# Nanobody design against a DUF424 family protein from the DPANN group

Target sequence: MVAVADKELIGKKFKFRNTDFFVNPRFYKGRSASEKEIIVLLKSAVSMNLVGAKSVACGKSSGAISDENILMISKKVPHAQAIVMQI

Starting nanobody, numbered sequentially along the chain: QVQLVQSGGGLVQAGGSLRLSCAASVRLSFNYLVGWYRQAPGKQRELVADIISETRIEYADSGKGRFTISRDNAKNTVYLQMNRLKPEDTAVYYCHAEHANRLPDDAWGQGTQVTVSS

Folding the sequences together gives this model.
Amino acid sequence: MVAVADKELIGKKFKFRNTDFFVNPRFYKGRSASEKEIIVLLKSAVSMNLVGAKSVACGKSSGAISDENILMISKKVPHAQAIVMQI
Amino acid sequence: QVQLVQSGGGLVQAGGSLRLSCAASVRLSFNYLVGWYRQAPGKQRELVADIISETRIEYADSGKGRFTISRDNAKNTVYLQMNRLKPEDTAVYYCHAEHANRLPDDAWGQGTQVTVSS
């Protein structure tokens, strides 16, 4: 599992479908990384959980995320998840 | 509403080993952080070890090098292997689970007493 969130979103919560969506700091908190570094990590990931426009864009660039994987949890904040299966 | 049921624990001599187990009522996906905490009499509950992801495992200094946390997704169970136990490891041990994207819902096991005699 690779968990990536846009830095400004960590620890925030959003109202989504009468429930709270939480960007849990224990999952997403880590060192800052460039978009290039994140894309490399995501290309080798078995699974991923991405929050925010920059993080989801990295997922799309890695080839693991397509539009049907993306759920908008607010007007400007996407969430995407994938499990990368290998044959 | 994750229910966590613990087993293991008990009385052991210093230098001994114990393995604690924690079974979940629902399948814990990789979106779940799992961990072990302990509380000695008169002290606050403290982190012992957690698994944040397959590659992110944290240990408190008190048990580092002696304790190993592991996770068996097929059995839906979390383990804490405790080696070279010391009397200061005496406490009630609790397992805990958190979701990456849900507010914490206080998913705690019932507690398991570990007593280490000198």

All structures and binding effects here are computed, and only experiments could confirm them.

## 1. Candidate L33I/E58D

With L33I/E58D, predicted affinity is essentially unchanged, so the starting design remains the template for further edits. In CDR1, Ile33 keeps leucine's contact with target Arg26 and also reaches Phe27, while framework Tyr37 loses its hydrogen bond to Arg26. Neither acid at CDR2 position 58 engages the target consistently.

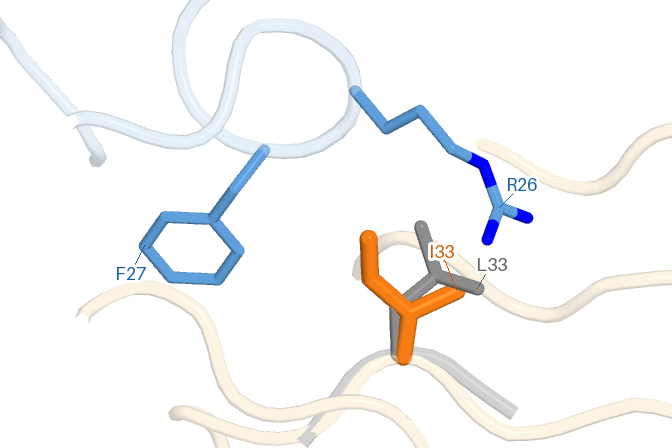
L33I beside target Arg26 and Phe27, with the old side chain gray, the new one orange and target residues blue. Here and below, any dashes link polar atoms that lie close in one sampled model; a bond that most other predictions lack is treated as absent in the text.

## 2. Candidate F30S/R102Y

F30S/R102Y is computed to be neutral and is not kept. Serine in CDR1 still meets target Met1, and Tyr102 in CDR3 rests against Phe21, whereas arginine only grazed Phe22. Binder Leu103 gains a backbone hydrogen bond to Asp20, but CDR3's backbone bonds to Asn24 and the Tyr37 bond to Arg26 disappear, perhaps offsetting the gains.

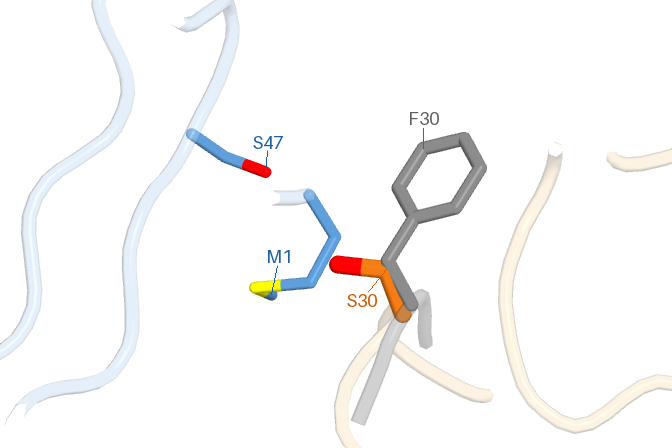
F30S with target Met1 and Ser47.

## 3. Candidate F30S/S53E

For F30S/S53E, predicted affinity rises, and this becomes the template. In CDR2, Ser53 hardly reached target Met1. The longer Glu53 lies against it and hydrogen bonds to its backbone, taking over from binder Glu54, and also bonds to target Ser47. Binder Ile52 gains contact with Met1 as Ser30 eases away. Glutamate's reach plausibly helps, although its effect is not isolated.

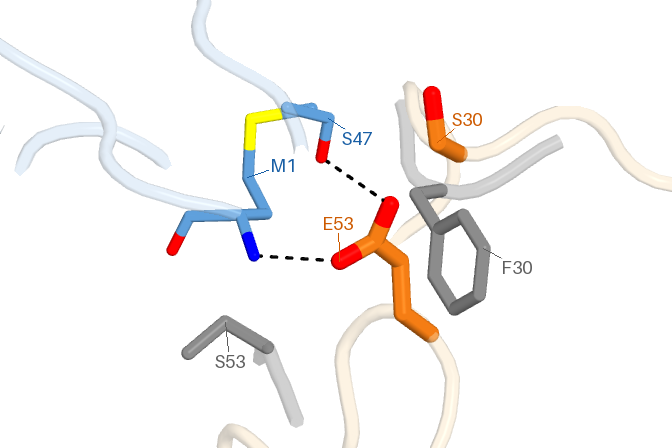
F30S/S53E with target Met1 and Ser47.

## 4. Candidate L33G/R102Y/L103E

L33G/R102Y/L103E is computed to be unfavorable. Glycine gives up most of leucine's contact with target Arg26, and Tyr102 only skims Asp20 and Phe22. Glu103 forms a salt bridge with target Lys13, but the Tyr37 bond to Arg26 and the Glu53 bond to Ser47 are lost. An exposed charge pair may be poor compensation for lost nonpolar packing.

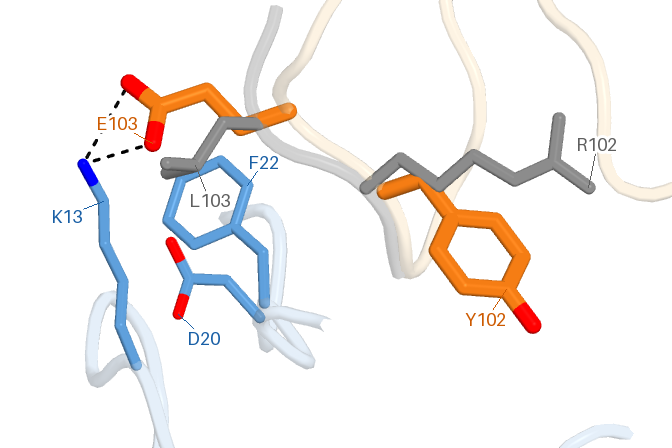
L103E and R102Y with target Lys13, Asp20 and Phe22.

## 5. Candidate A100V/L103E

Predicted affinity with A100V/L103E falls sharply. Ala100 in CDR3 sat against target Phe27 and Tyr28, with its backbone bonded to Asn24. Valine retains only the Phe27 contact, and neighboring His99 also loses its bond to Asn24. Glu103 again pairs with target Lys13. The branched valine may push the loop out of position.

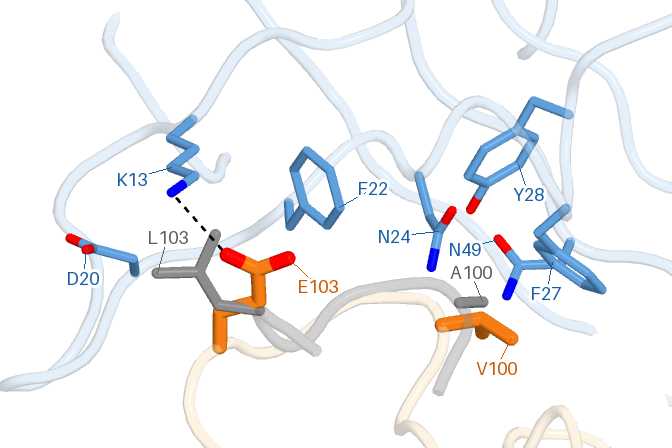
A100V/L103E with target Lys13, Phe22, Asn24, Phe27 and Tyr28.

## 6. Candidate Y32L/A100L

Y32L/A100L is computed to be strongly unfavorable. The complex cannot be modelled reliably, so the new contacts are unknown. In the template, CDR1's Tyr32 only brushes target Phe27, whereas Ala100 nestles against Phe27 and Tyr28. Crowding at position 100 is a reasonable suspicion, though losing the tyrosine could also matter.

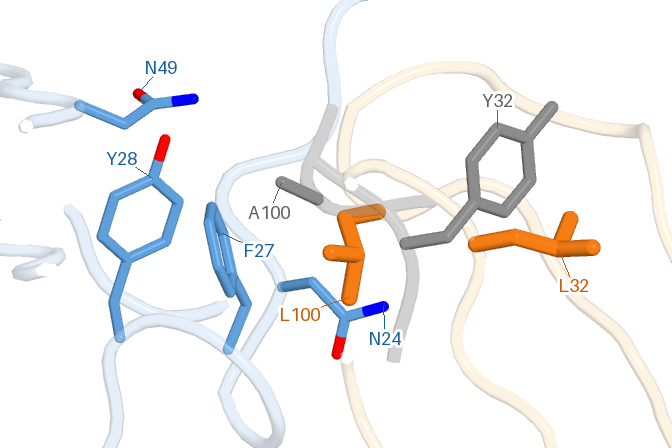
A100L and Y32L with target Asn24, Phe27 and Tyr28.

## 7. Candidate S30V/R102Y

With S30V/R102Y, predicted affinity falls steeply. Val30 makes fuller contact with target Met1, Tyr102 meets Phe21, and Leu103 bonds to the Asp20 backbone. Meanwhile, binder His99 loses Asn24 and Pro104 leaves Phe22. Tyr102 was tolerated alongside serine in candidate 2, which casts suspicion on valine, but the contacts do not explain so large a drop.

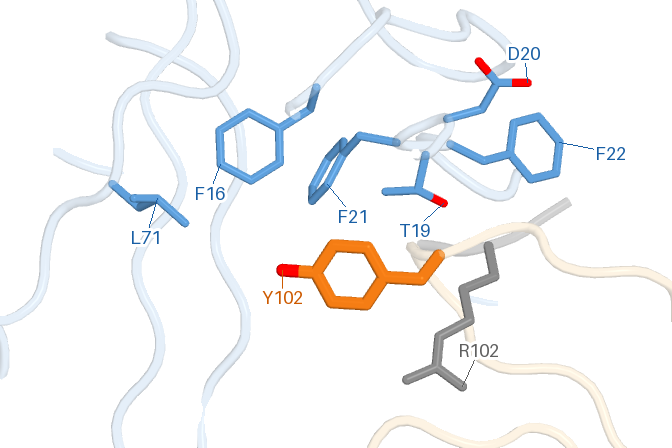
R102Y with target Thr19, Asp20, Phe21 and Phe22.

## 8. Candidate S30L/N31Q

S30L/N31Q is computed to be unfavorable. In CDR1, Asn31 hydrogen bonds to target Asn49 and Gln81, while the longer glutamine holds only Gln81. Leu30 makes just glancing contact with target Met1 and Ser47, and binder Ile52 loses Met1. Asparagine's shorter amide seems better spaced for this polar patch.

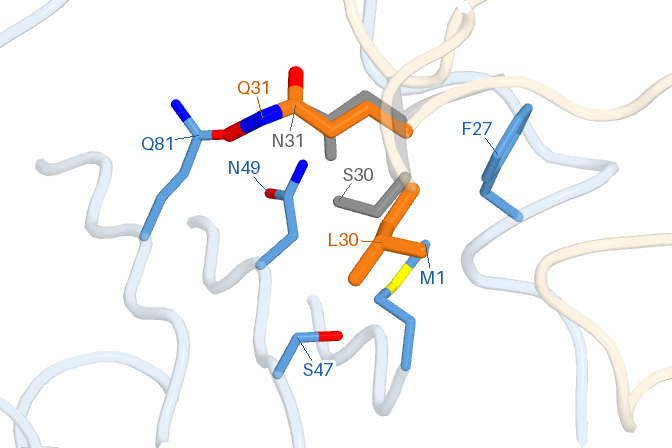
N31Q and S30L with target Met1, Ser47, Asn49 and Gln81.

## 9. Candidate Y32M/L33H

For Y32M/L33H, predicted affinity falls substantially. Met32 is as marginal against target Phe27 as tyrosine was, while His33 adds a hydrogen bond to Arg26 and contact with Phe27. In CDR2, Ile52 loses Met1 and Arg56 loses its bond to the Phe27 backbone. These shifts hardly account for the size of the penalty; Tyr32 might support the binder's own loops.

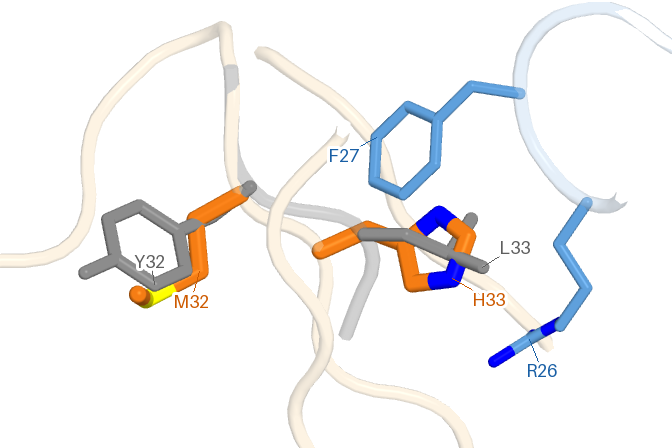
L33H and Y32M with target Arg26 and Phe27.

## 10. Candidate E98N/N101H

Under E98N/N101H, predicted affinity falls. Neutral Asn98 in CDR3 forfeits glutamate's salt bridge with target Arg26 and its hydrogen bond to Asn24. His101 preserves backbone pairing with Phe22 and a bond to Tyr28, but lacks asparagine's side-chain bonds to Asn49 and the Phe22 backbone. Either loss could contribute.

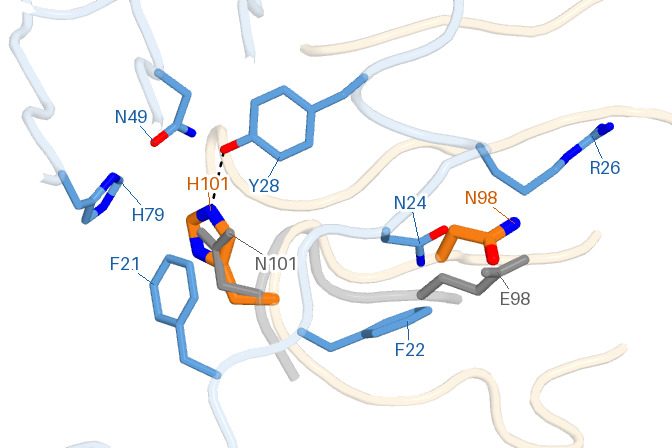
N101H and E98N with target Phe22, Asn24, Arg26, Tyr28 and Asn49.

## 11. Candidate N101G/L103I

N101G/L103I is computed to be highly unfavorable, and no dependable binding arrangement emerges. Glycine removes the amide that links CDR3 to target Phe22, Tyr28 and Asn49, and probably loosens the loop. Isoleucine reshapes the side chain that lay against Lys13, Asp20 and Phe22. Losing Asn101 is the likelier cause, though the edits are not separated.

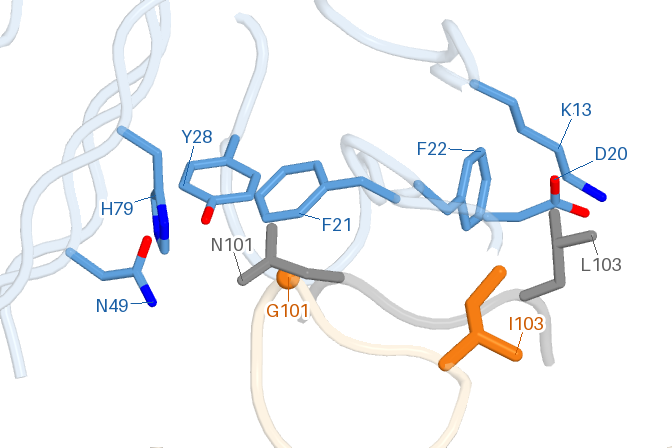
N101G/L103I with target Lys13, Asp20, Phe22, Tyr28 and Asn49.

## 12. Candidate N31V/L33I

Predicted affinity for N31V/L33I falls. Valine's side chain cannot hydrogen bond and merely grazes target Asn49 and Gln81. Binder Asn101 also loses Asn49, and Glu53 loses Ser47. Ile33 contacts Arg26 and Phe27 as it did in the neutral first candidate, which points toward the missing amide at position 31.

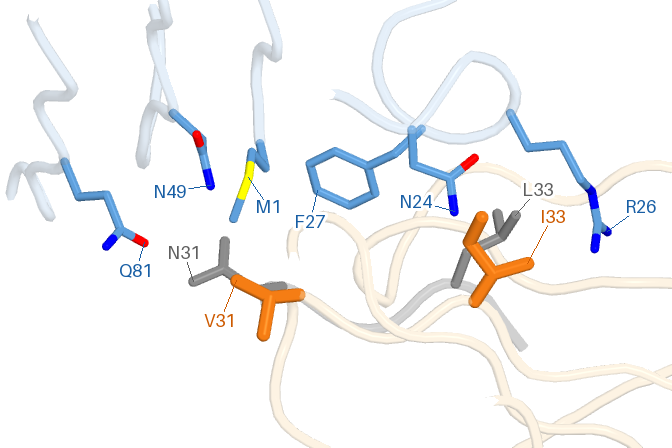
N31V/L33I with target Arg26, Phe27, Asn49 and Gln81.

## 13. Candidate Y32L/L33N/L103F

Y32L/L33N/L103F is computed to be very unfavorable. Leu32 makes no lasting target contact, and Asn33 trades target Arg26 for Phe27. Arg26 also loses its salt bridge with binder Asp50 and its hydrogen bond with Tyr37. Phe103 keeps Lys13 and Phe22 but leaves Asp20. Stripping partners from the arginine plausibly contributes to the decline.

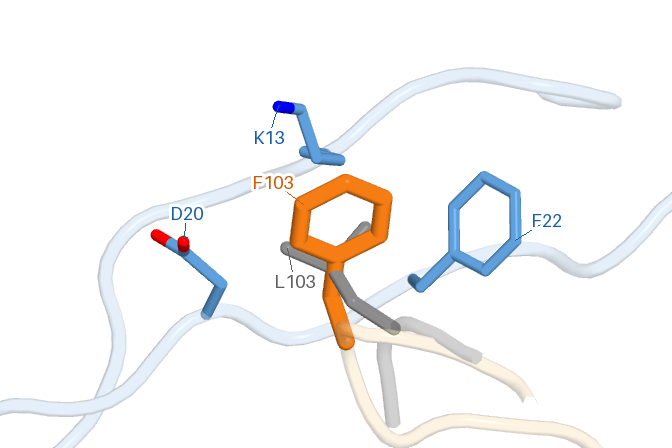
L103F with target Lys13, Asp20 and Phe22.

## 14. Candidate N31T/I52Y

With N31T/I52Y, predicted affinity falls markedly. Thr31 touches target Met1 and gives up the bonds to Asn49 and Gln81. Tyr52 meets Met1 and Phe27 just as isoleucine did, yet binder Glu53 loses its bond to Ser47 and Arg56 its bond to Phe27. The bulky ring may displace CDR2, compounding the loss in CDR1.

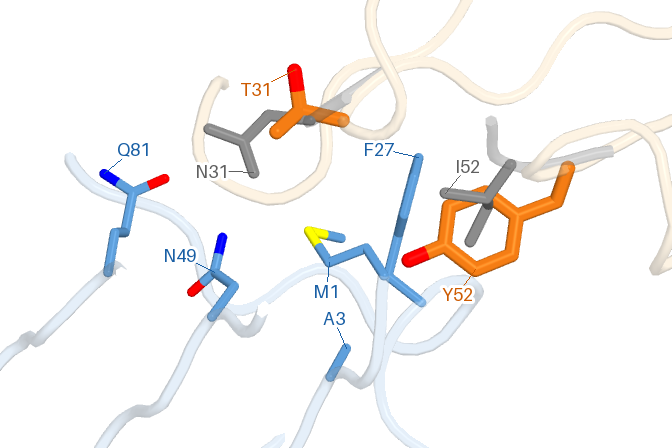
N31T/I52Y with target Met1, Phe27, Asn49 and Gln81.

## 15. Candidate N31R/L103F

N31R/L103F is computed to be unfavorable. Arg31 lies along target Gln81 and bonds to it, but Asn49 loses its bonds from binder positions 31 and 101. Phe103 retains Lys13 and Phe22, while neighboring Pro104 leaves Phe22. As with glutamine, a longer polar side chain at position 31 seems unable to serve Asn49.

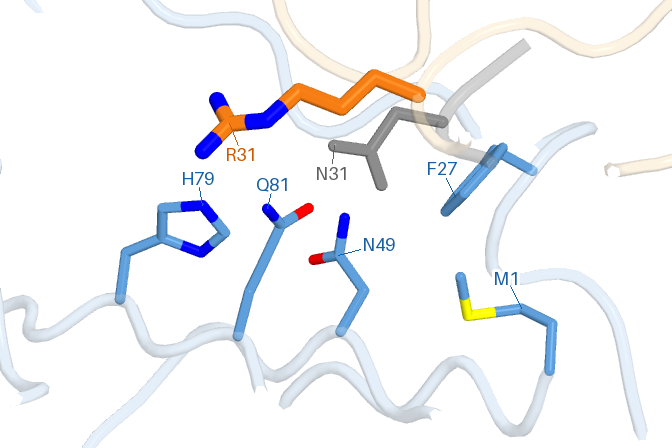
N31R with target Asn49, His79 and Gln81.

## 16. Candidate L33I/R56N/R102Y

For L33I/R56N/R102Y, predicted affinity rises, making this the template. Arg56 bonded to the backbone of target Phe27 and Lys29; Asn56 instead bonds to Arg26 through its backbone and side chain. Binder Asp50 and Ile52 close around Arg26, Ile33 adds Phe27, and Tyr102 meets Phe21. The Tyr37 bond to Arg26 and Glu53 bond to Ser47 lapse. Removing a positive charge near Arg26 and Lys29 may help, though R56N is never tested alone.

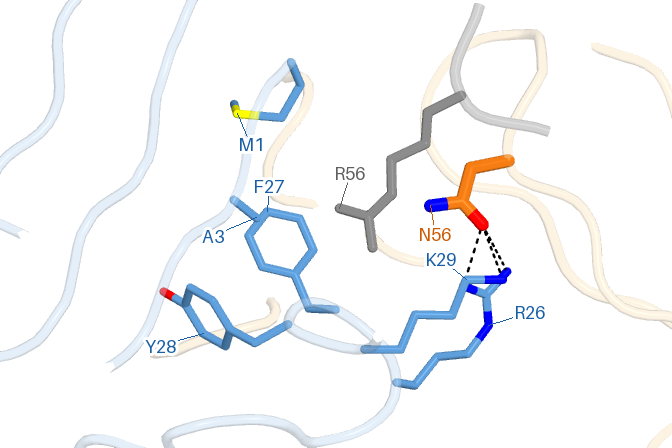
R56N with target Arg26, Phe27 and Lys29.

## 17. Candidate L103P/P104A

L103P/P104A is computed to be favorable and is carried forward as the template. Pro103 keeps target Phe22 but gives up leucine's contact with Lys13 and its backbone bonds to Thr19 and Asp20. Ala104 only skims Thr19, as proline did. Binder Tyr102 gains Thr19, while Ile33 loses Phe27. The contacts do not readily explain the improvement; moving the proline may hold CDR3 in a more suitable shape.

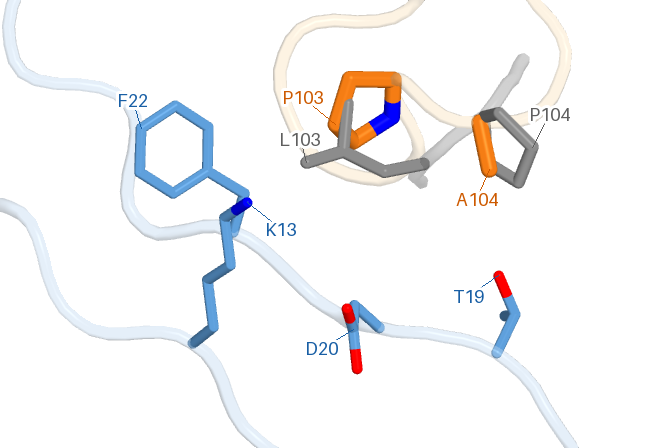
L103P/P104A with target Lys13, Thr19, Asp20 and Phe22.

## 18. Candidate N31V/A100Y/P103L

With N31V/A100Y/P103L, predicted affinity falls drastically, and the binder's placement is too uncertain to assign contacts. The edits remove the amide serving target Asn49 and Gln81, put a large ring where alanine met Phe27, and undo the proline beside Phe22. Each could be costly.

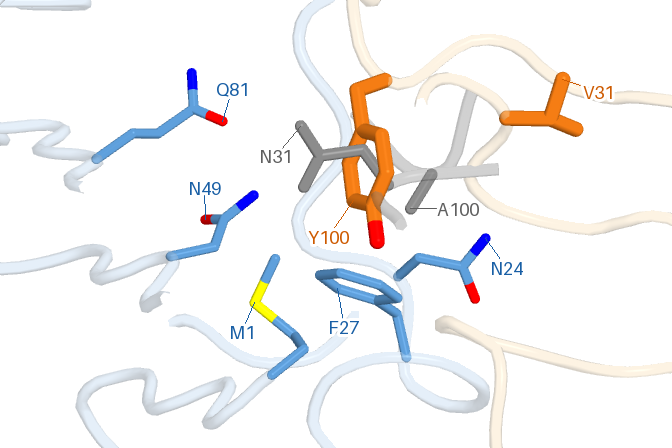
A100Y and N31V, laid onto the template's pose, with target Asn24, Phe27, Asn49 and Gln81.

## 19. Candidate I33F/I52Q/A100Q

I33F/I52Q/A100Q is computed to be strongly unfavorable. Phe33 adds target Phe27 to its Arg26 contact, Gln52 keeps Phe27 but loses Arg26, and Gln100 still meets Phe27. Binder Glu58 switches its salt bridge from Lys29 to Arg26. The contacts alone explain little, but larger side chains converging on Phe27 may crowd it.

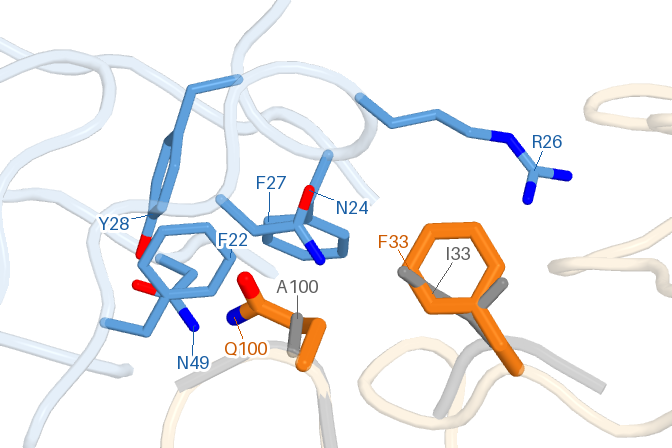
A100Q and I33F with target Asn24, Arg26, Phe27 and Tyr28.

## The resulting design

Candidate 17 is the best overall, carrying F30S/L33I/S53E/R56N/R102Y/L103P/P104A. Its modelled interface is confident, and its predicted affinity is far above that of the starting design.

Final sequence: QVQLVQSGGGLVQAGGSLRLSCAASVRLSSNYIVGWYRQAPGKQRELVADIIEETNIEYADSGKGRFTISRDNAKNTVYLQMNRLKPEDTAVYYCHAEHANYPADDAWGQGTQVTVSS

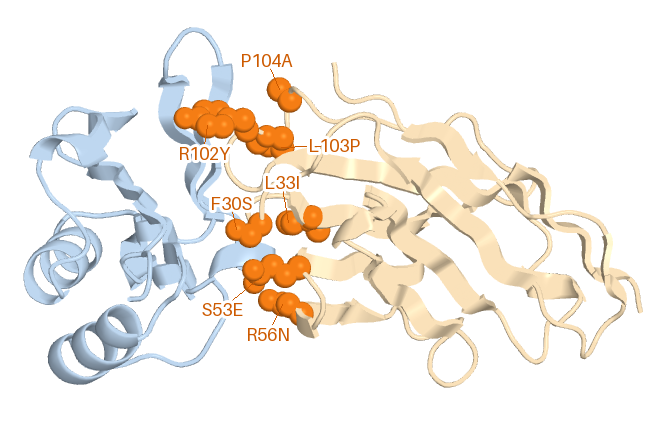
The whole final complex, with the target pale blue, the binder pale orange and side chains that differ from the start as orange spheres.

## What this target wants

Because every candidate combines edits, preferences at single positions are inferences. Around target Arg26 and Phe27 in the helix, the predictions favor aliphatic side chains at binder positions 33 and 52, Asp50 for a salt bridge and neutral Asn56 for hydrogen bonds. Nearby, binder Glu58 pairs with target Lys29.

On the target's strands, they favor asparagine at binder positions 31 and 101. Asn31 bridges Asn49 and Gln81, while Asn101 ties together Phe22, Tyr28 and Asn49. Binder Tyr102 and Pro103, followed by Ala104, suit the surface formed by Thr19, Phe21 and Phe22. At target Met1, the favored pairing is a small Ser30 with a long, hydrogen-bonding Glu53.

The predictions argue against enlarging binder Ala100 or replacing Tyr32, since every candidate doing so drops sharply. They also discourage replacing Asn31 or Asn101, putting valine or leucine at position 30, or introducing glutamate or phenylalanine at 103. An added salt bridge or hydrogen bond does not by itself raise predicted affinity, and close fit with the existing polar links intact appears to matter more.